Nanobody design against a DUF4376 domain-containing protein

The target is a DUF4376 domain-containing protein, or possibly one domain of it.

Target sequence: MIQHREDSIRGMRLERLGIQPPADWNDVEQVRAVKKQEIGAECSAAIYAGVDVGGSHYSLTEHDQTELMAQAQTVKEGAAAVPYHADGELCRMYPAEEFTALAQAATAHVFYHRTYCNHVNAWISRADLAELDSIKYGAELPADLKKSMAAIIAAAGGGDGA

Starting nanobody, numbered sequentially along the chain: QVQLQESGGGLVQAGGSLRLTCALSERARLFAAYGWFRQPPGKEREFVASLSSTGRYTHYTDSVKGRFTISRDNAENTLYLQMNSLKTEDTAVYYCAAGYNRYGTTPELYKYWGQGTQVTVSS

The predicted pose of the binder on its target:
């Protein structure tokens, strides 16, 4: 009784996200697949929300990521400055050092969320129906997955800001 | 130059409070994350707290939640760690750090470091 009403509410919420609800809410594999889609959408939203660098905010939509990487490449090729802008600010020339710091922060942000989402997907793949209800974007990972993610983040984040 | 300088360490009785200050050079303002780490006697450096450059995101290690507060002034040149209800286990050299990853809690994710300030909590 309560389960069927919850399933209907969950189904409507998923449809608003553009995600087809499971045909059988008691089939753990169907529920896992839908949960992975939901978590993936939330991961994308977190990435697109962007980063705070130097007191300014930078959205990271797909277009933003492409433009940022193109300008980062221009800096790598020797440009002393590149044009860019923070959200709500006029476009200006960013010195190479400043833009490199922004590009590194953006890369770390994207990598963090992709890695977190990857570990949440591993958690989903092993969770039973009851545990699946507790898995939300931002939830603390189980101990073993938390360690795994921390090690990967540490290994990736050791680069220079130059 | 990127420089971080800690101050405010000292000897304090258990249950007391202490405020650490980290002076950030002008170039230290370019990072996405600022953090405090500590190194207890005979142990490896461990994460304490972190703050995003705008202050929107904070993270604390479990043992300090509710007792320590990381903050930054409006000019964003100074990072603080307010330490309340201090315990003898909080005795350590405290380091401030700056880096590019606001989600990371390991020292390897922070590129620049201060020289450290000693905090000693006596019983």
């Amino acid at each position: 009784m309560i389960q069927h009403r919850e399933d209907s509410i969950r189904g409507m919420r998923l449809e608003r996200l553009g995600i087809q609800p499971p045909a059988d809410w008691n089939d753990v594999e169907q529920v896992r697949a839908v949960k992975k889609q939901e978590i993936g959408a939330e991961c994308s939203a977190a990435i697109y929300a962007g980063v705070d660098v130097g007191g300014s905010h930078y959205s990271l939509t797909e277009h933003d990521q492409t433009e940022l990487m193109a300008q980062a490449q221009t800096v790598k090729e020797g440009a002393a400055a590149v044009p860019y802008h923070a959200d709500g600010e006029l476009c200006r020339m960013y010195p190479a050092e400043e833009f490199t710091a922004l590009a590194q922060a953006a890369t770390a942000h994207v990598f963090y969320h992709r890695t977190y989402c990857n570990h949440v997907n591993a958690w989903i793949s092993r969770a039973d129906l009851a545990e699946l209800d507790s898995i939300k974007y931002g939830a603390e990972l189980p101990a073993d997955l938390k360690k795994s993610m921390a090690a990967i983040i540490a290994a990736a984040g050791g680069g220079d800001g130059a | 130059q990127v420089q971080l300088q800690e101050s405010g360490g000292g000897l304090v009785q258990a249950g007391g409070s202490l405020r650490l200050t980290c002076a950030l050079s002008e170039r230290a303002r370019l990072f996405a994350a600022y953090g405090w780490f500590r190194q207890p006697p005979g142990k490896e450096r461990e994460f304490v707290a972190s703050l995003s450059s705008t202050g929107r995101y904070t993270h604390y290690t479990d043992s300090v939640k509710g007792r320590f507060t990381i903050s930054r002034d409006n000019a964003e040149n100074t990072l603080y760690l307010q330490m309340n209800s201090l315990k003898t286990e909080d005795t350590a050299v405290y380091y401030c750090a700056a880096g590019y990853n606001r989600y990371g809690t390991t020292p390897e994710l922070y590129k620049y470091w201060g020289q450290g300030t000693q905090v000693t909590v006596s019983s």

All structures and effects on binding below are computed predictions, presumably reasonable but not measured.

The first mutant carries Y103→K in the binder's CDR3, and the predicted effect is negative. The tyrosine hydrogen-bonds to the target's H109 and H113 and lies against Y112 and H113 on the same helix. With lysine, the model cannot place the binder reliably. A flexible, charged chain is probably a poor substitute for a ring that holds a polar group in position.

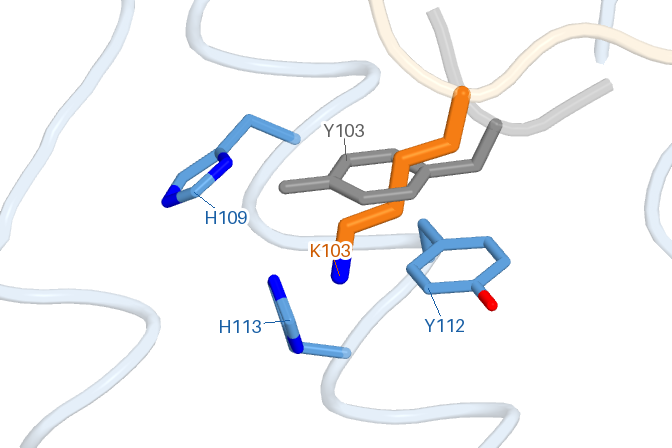
Y103→K, overlaid on the parent's pose near target H109, Y112 and H113, with the old side chain gray, the new one orange and target residues blue. Only one of the repeated predictions is pictured each time, with dashes for its possible hydrogen bonds; the text goes by what most predictions agree on, which may be fewer bonds.

L30→I, in CDR1, has a positive predicted effect. Leucine only grazes the target's V53, E98 and A101, whereas isoleucine rests against helical E97, E98 and A101. Nearby, the binder's F31 and S53 gain hydrogen bonds to the backbone of target G54. Branching closer to the backbone may fit this surface better and help seat the neighboring residues. The mutant becomes the parent sequence.

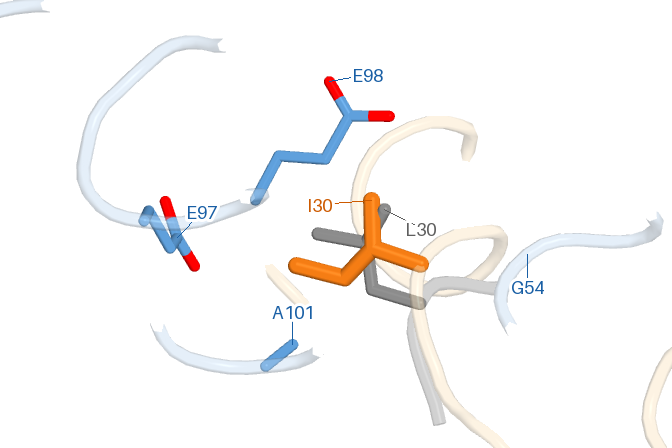
L30→I with target G54, E97, E98 and A101.

Combining R29→K in CDR1 with Y100→F in CDR3 leaves the prediction essentially unchanged. Either basic residue at 29 only brushes target G54. Phenylalanine at 100 stays against the target's A101 and Q104 but gives up the tyrosine's hydrogen bond to Q104 and its contact with A105. That bond seems dispensable, although the two edits could mask each other. Neither is kept.

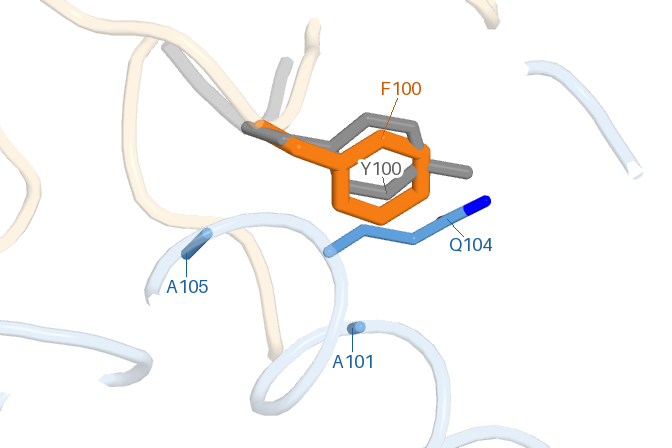
Y100→F with target A101, Q104 and A105.

For F31→L in CDR1, the predicted effect is neutral. Both residues make a main-chain hydrogen bond with the main chain of target G54. Such a bond needs no particular side chain, which may be why the smaller leucine serves as well. The parent sequence retains F31.

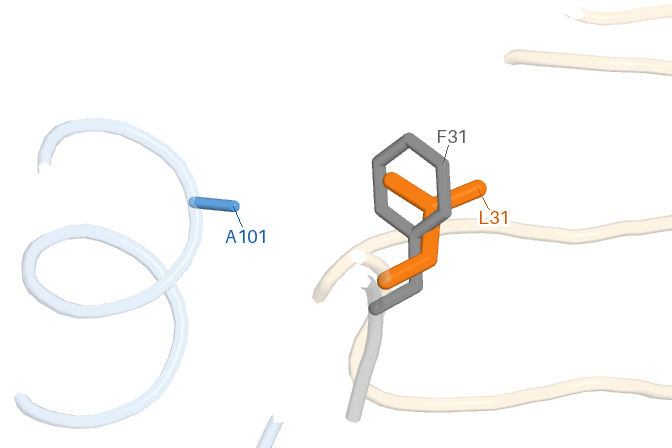
F31→L beside target A101.

N101→L, in CDR3, also makes no appreciable difference to the prediction. Asparagine contacts the target's A108, and leucine extends that contact to Y112, while binder E108 settles against target A154. However, binder Y103 loses its hydrogen bond and contact with target H109, and binder L109 leaves target G157. The gains and losses may cancel, and the edit is not adopted.

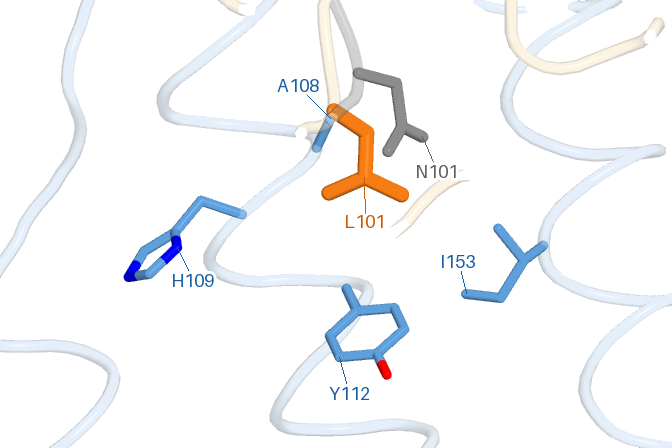
N101→L with target A108, H109, Y112 and I153.

The predicted effect of Y103→F is strongly negative. Phenylalanine keeps the ring that lies against the target's H109, Y112 and H113 in the parent, but lacks the hydroxyl for hydrogen bonding to the histidines. No dependable binding arrangement emerges. Since that hydroxyl is the only chemical difference, it appears central to anchoring CDR3.

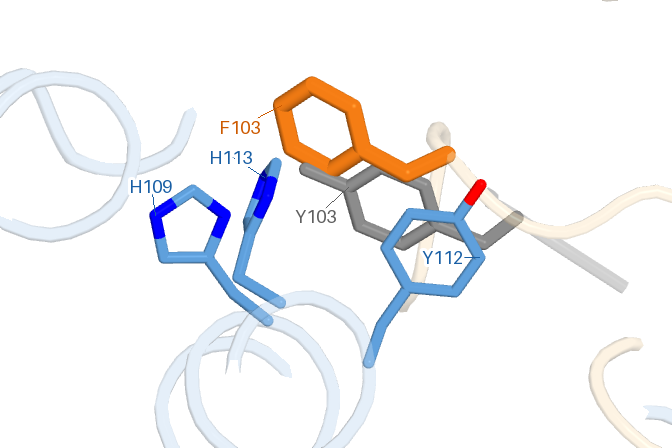
Y103→F with target H109, Y112 and H113.

In CDR2, S53→V has a negative predicted effect. The serine hydrogen-bonds to the target's backbone from D52 through G55, where a strand runs into a loop. Valine touches D52 and G54 but makes none of those bonds. Binder T54 also loses its bond to D52 and its contact with G55, and binder I30 parts from target E97, with only a new contact between binder Y103 and target A108 in return. This exposed backbone seems to need a small polar partner, so S53 stays.

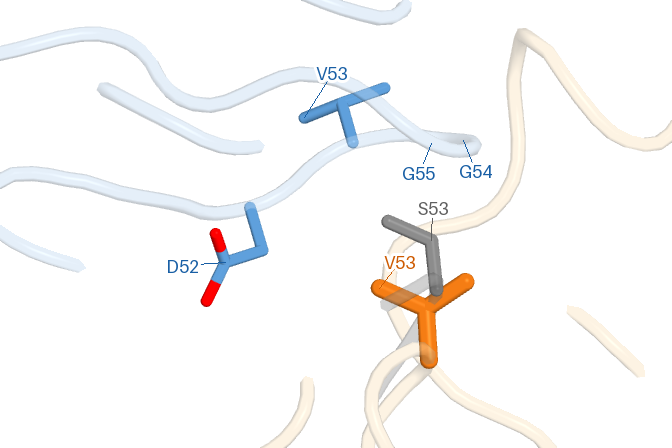
Binder S53→V with target D52, V53, G54 and G55.

With Y103→W, the predicted effect is strongly negative. The model finds no convincing placement to replace the one in which tyrosine bonds to the target's H109 and H113. Tryptophan is aromatic and can donate a hydrogen bond, but it is bulkier and its donor sits elsewhere, so geometry probably matters as well as chemistry.

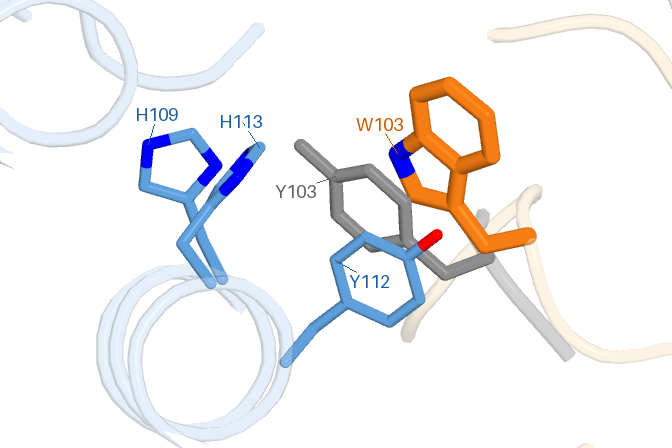
Y103→W, superimposed on the parent's pose, with target H109, Y112 and H113.

R29→N is neutral in the prediction. Like arginine, asparagine makes only glancing contact with target G54. Neither length nor positive charge appears to matter at this peripheral position, and the parent sequence is unchanged.

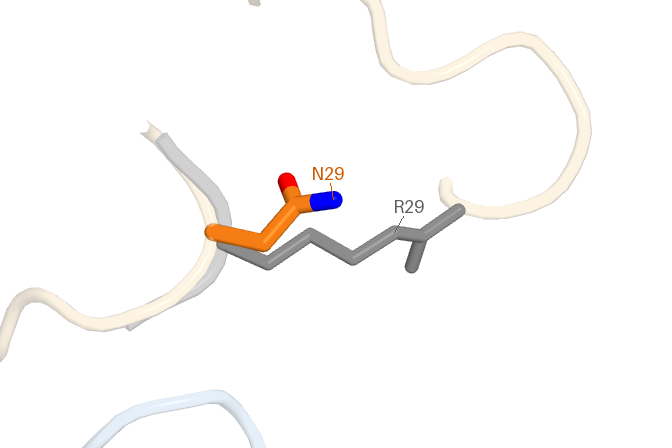
R29→N, with no target residue near enough to be drawn.

Making Y100→F and L109→N together in CDR3 has no clear predicted effect. Phenylalanine stays against the target's Q104 and A105, without the hydrogen bond to Q104 or the contact with A101. Leucine at 109 rests on target G157, whereas asparagine merely skims I153 and G157. Binder Y103 also loses its close packing with target H113, though not the hydrogen bond. These lost contacts seem to be secondary ones. Neither edit is carried forward.

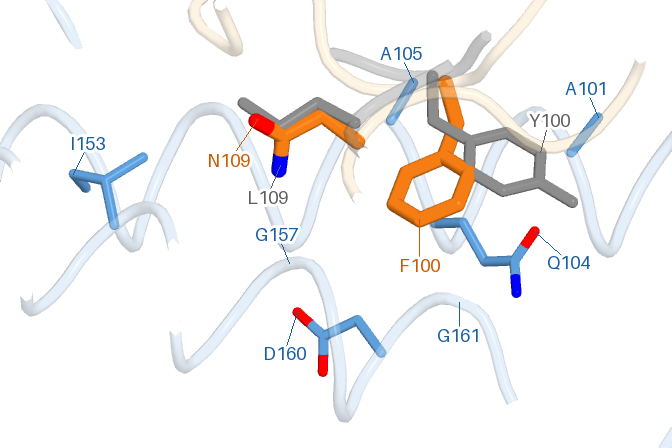
Y100→F and L109→N with target A101, Q104, A105, I153, G157, D160 and G161.

The mutant with S53→K and Y103→F shows a large negative predicted effect. It removes both the serine that bonds to the target's D52–G55 backbone and the hydroxyl that bonds to its histidines, and the binder's position becomes uncertain. Y103→F does comparable damage alone, so the lysine's share cannot be judged.

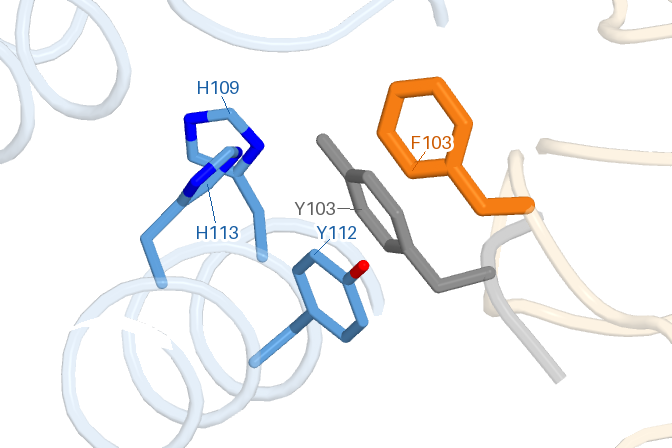
Y103→F from the double mutant, laid over the parent's pose, with target H109, Y112 and H113.

At the far end of CDR3, E108→N gives a positive predicted effect. Glutamate hardly reaches the target's G157 and G158, while asparagine hydrogen-bonds to the backbone of A154. Carbonyls near the end of a helix often have spare capacity to accept hydrogen bonds, which would suit an amide donor better than a negative carboxylate. This mutant, carrying I30 and N108, is the new parent sequence.

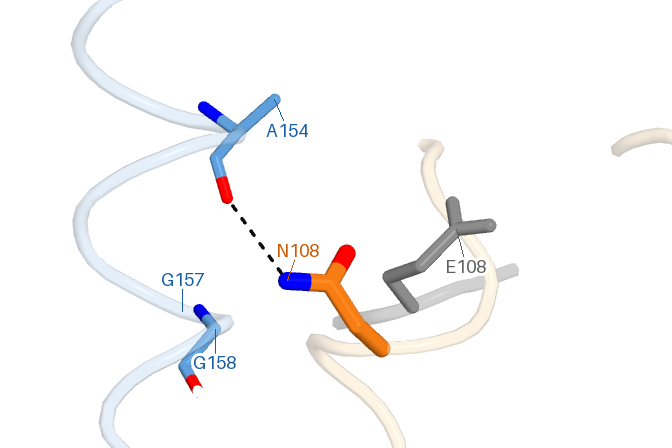
E108→N with target A154, G157 and G158.

I30→K comes out with a negative predicted effect. Lysine forms a salt bridge with the target's E98, but loses isoleucine's contacts with E97 and A101 and brings its charge near the target's positive R92. Despite the glutamates, this patch seems to reward a snug nonpolar fit more than an opposite charge. I30 remains.

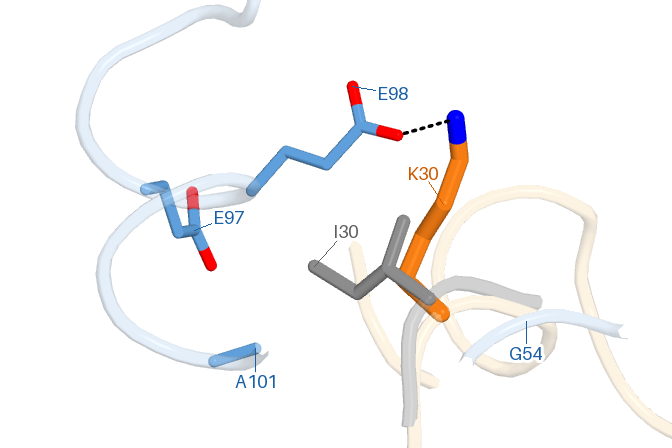
I30→K with target G54, E97, E98 and A101.

When Y103→L is paired with N108→Y, the predicted effect is strongly negative. The parent's hydrogen bonds from these positions go to the target's H109, H113 and A154 backbone, and the mutant has no trustworthy modelled placement. Leucine cannot bond to the histidines, which could be explanation enough given the other edits at 103, but the two changes cannot be separated.

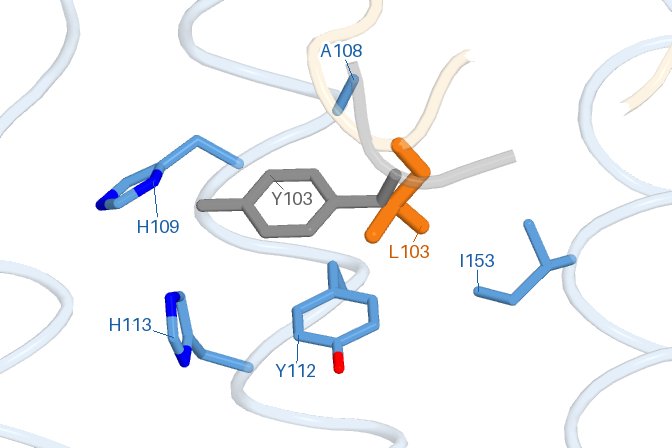
Y103→L from the double mutant, overlaid on the parent's pose, with target A108, H109, Y112, H113 and I153.

N101→L together with R102→Y has a strongly positive predicted effect. Where asparagine touches only target A108, leucine lies across A108, H109 and Y112. Neither arginine nor tyrosine at 102 makes a lasting target contact. Elsewhere, binder A32 meets target V53, and binder N108 adds a hydrogen bond to the backbone of target I153 and closes against A154. Binder Y103 keeps its hydrogen bonds but no longer presses on target H109, and binder L109 leaves target G157.

N101→L alone was neutral in an earlier parent, so the gain may depend on Y102 shaping the loop, on N108 being present, or on both. The contacts do not settle this. Both edits are kept.

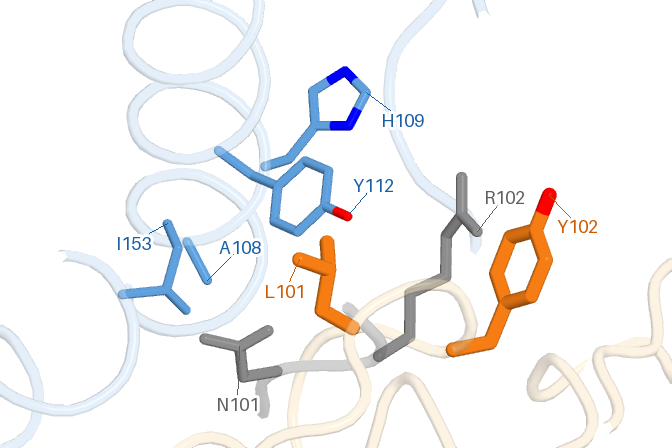
N101→L and R102→Y with target A108, H109, Y112 and I153.

This last mutant is the best design overall. It carries L30→I, N101→L, R102→Y and E108→N, has a confidently modelled interface, and is predicted to be far better than the starting nanobody.

Final sequence: QVQLQESGGGLVQAGGSLRLTCALSERARIFAAYGWFRQPPGKEREFVASLSSTGRYTHYTDSVKGRFTISRDNAENTLYLQMNSLKTEDTAVYYCAAGYLYYGTTPNLYKYWGQGTQVTVSS

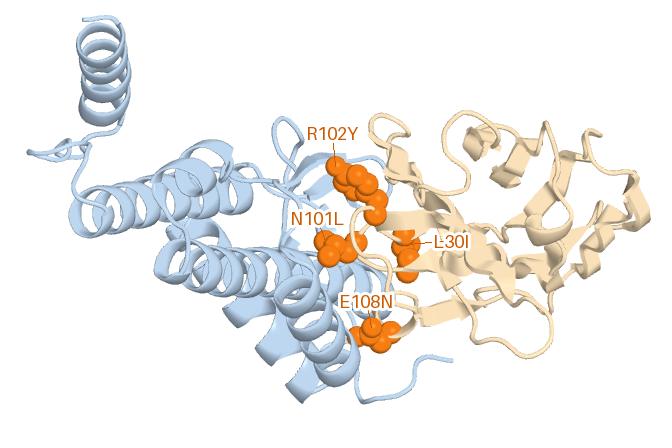
The final complex, with the target pale blue, the binder pale orange and side chains that differ from the start as orange spheres.

The predictions favor a binder that lies along the target helix from E97 to H113 and hydrogen-bonds to exposed backbone on either side. The clearest requirement is tyrosine at binder position 103, facing target H109 and H113. Along the same helix, the models favor a compact, branched nonpolar residue at 30 against E97, E98 and A101. They also favor leucine at 101 over A108, H109 and Y112, in company with Y102 and N108. Position 100 covers target Q104 and A105 with a ring whose hydroxyl seems optional, and binder R27 adds a salt bridge to E97 that no edit tested.

On one flank, the predictions favor serine at binder position 53, which joins T54 and the main chain of residue 31 in bonding to the target's D52–G55 segment. On the other, they favor a neutral donor such as asparagine at 108 for the backbone of I153 and A154. Binder side chains 29, 31 and 109 appear tolerant of the changes tried. The predictions argue against replacing Y103, even with another aromatic, against a nonpolar residue such as valine at 53, and against trading the fit at 30 for a positive charge.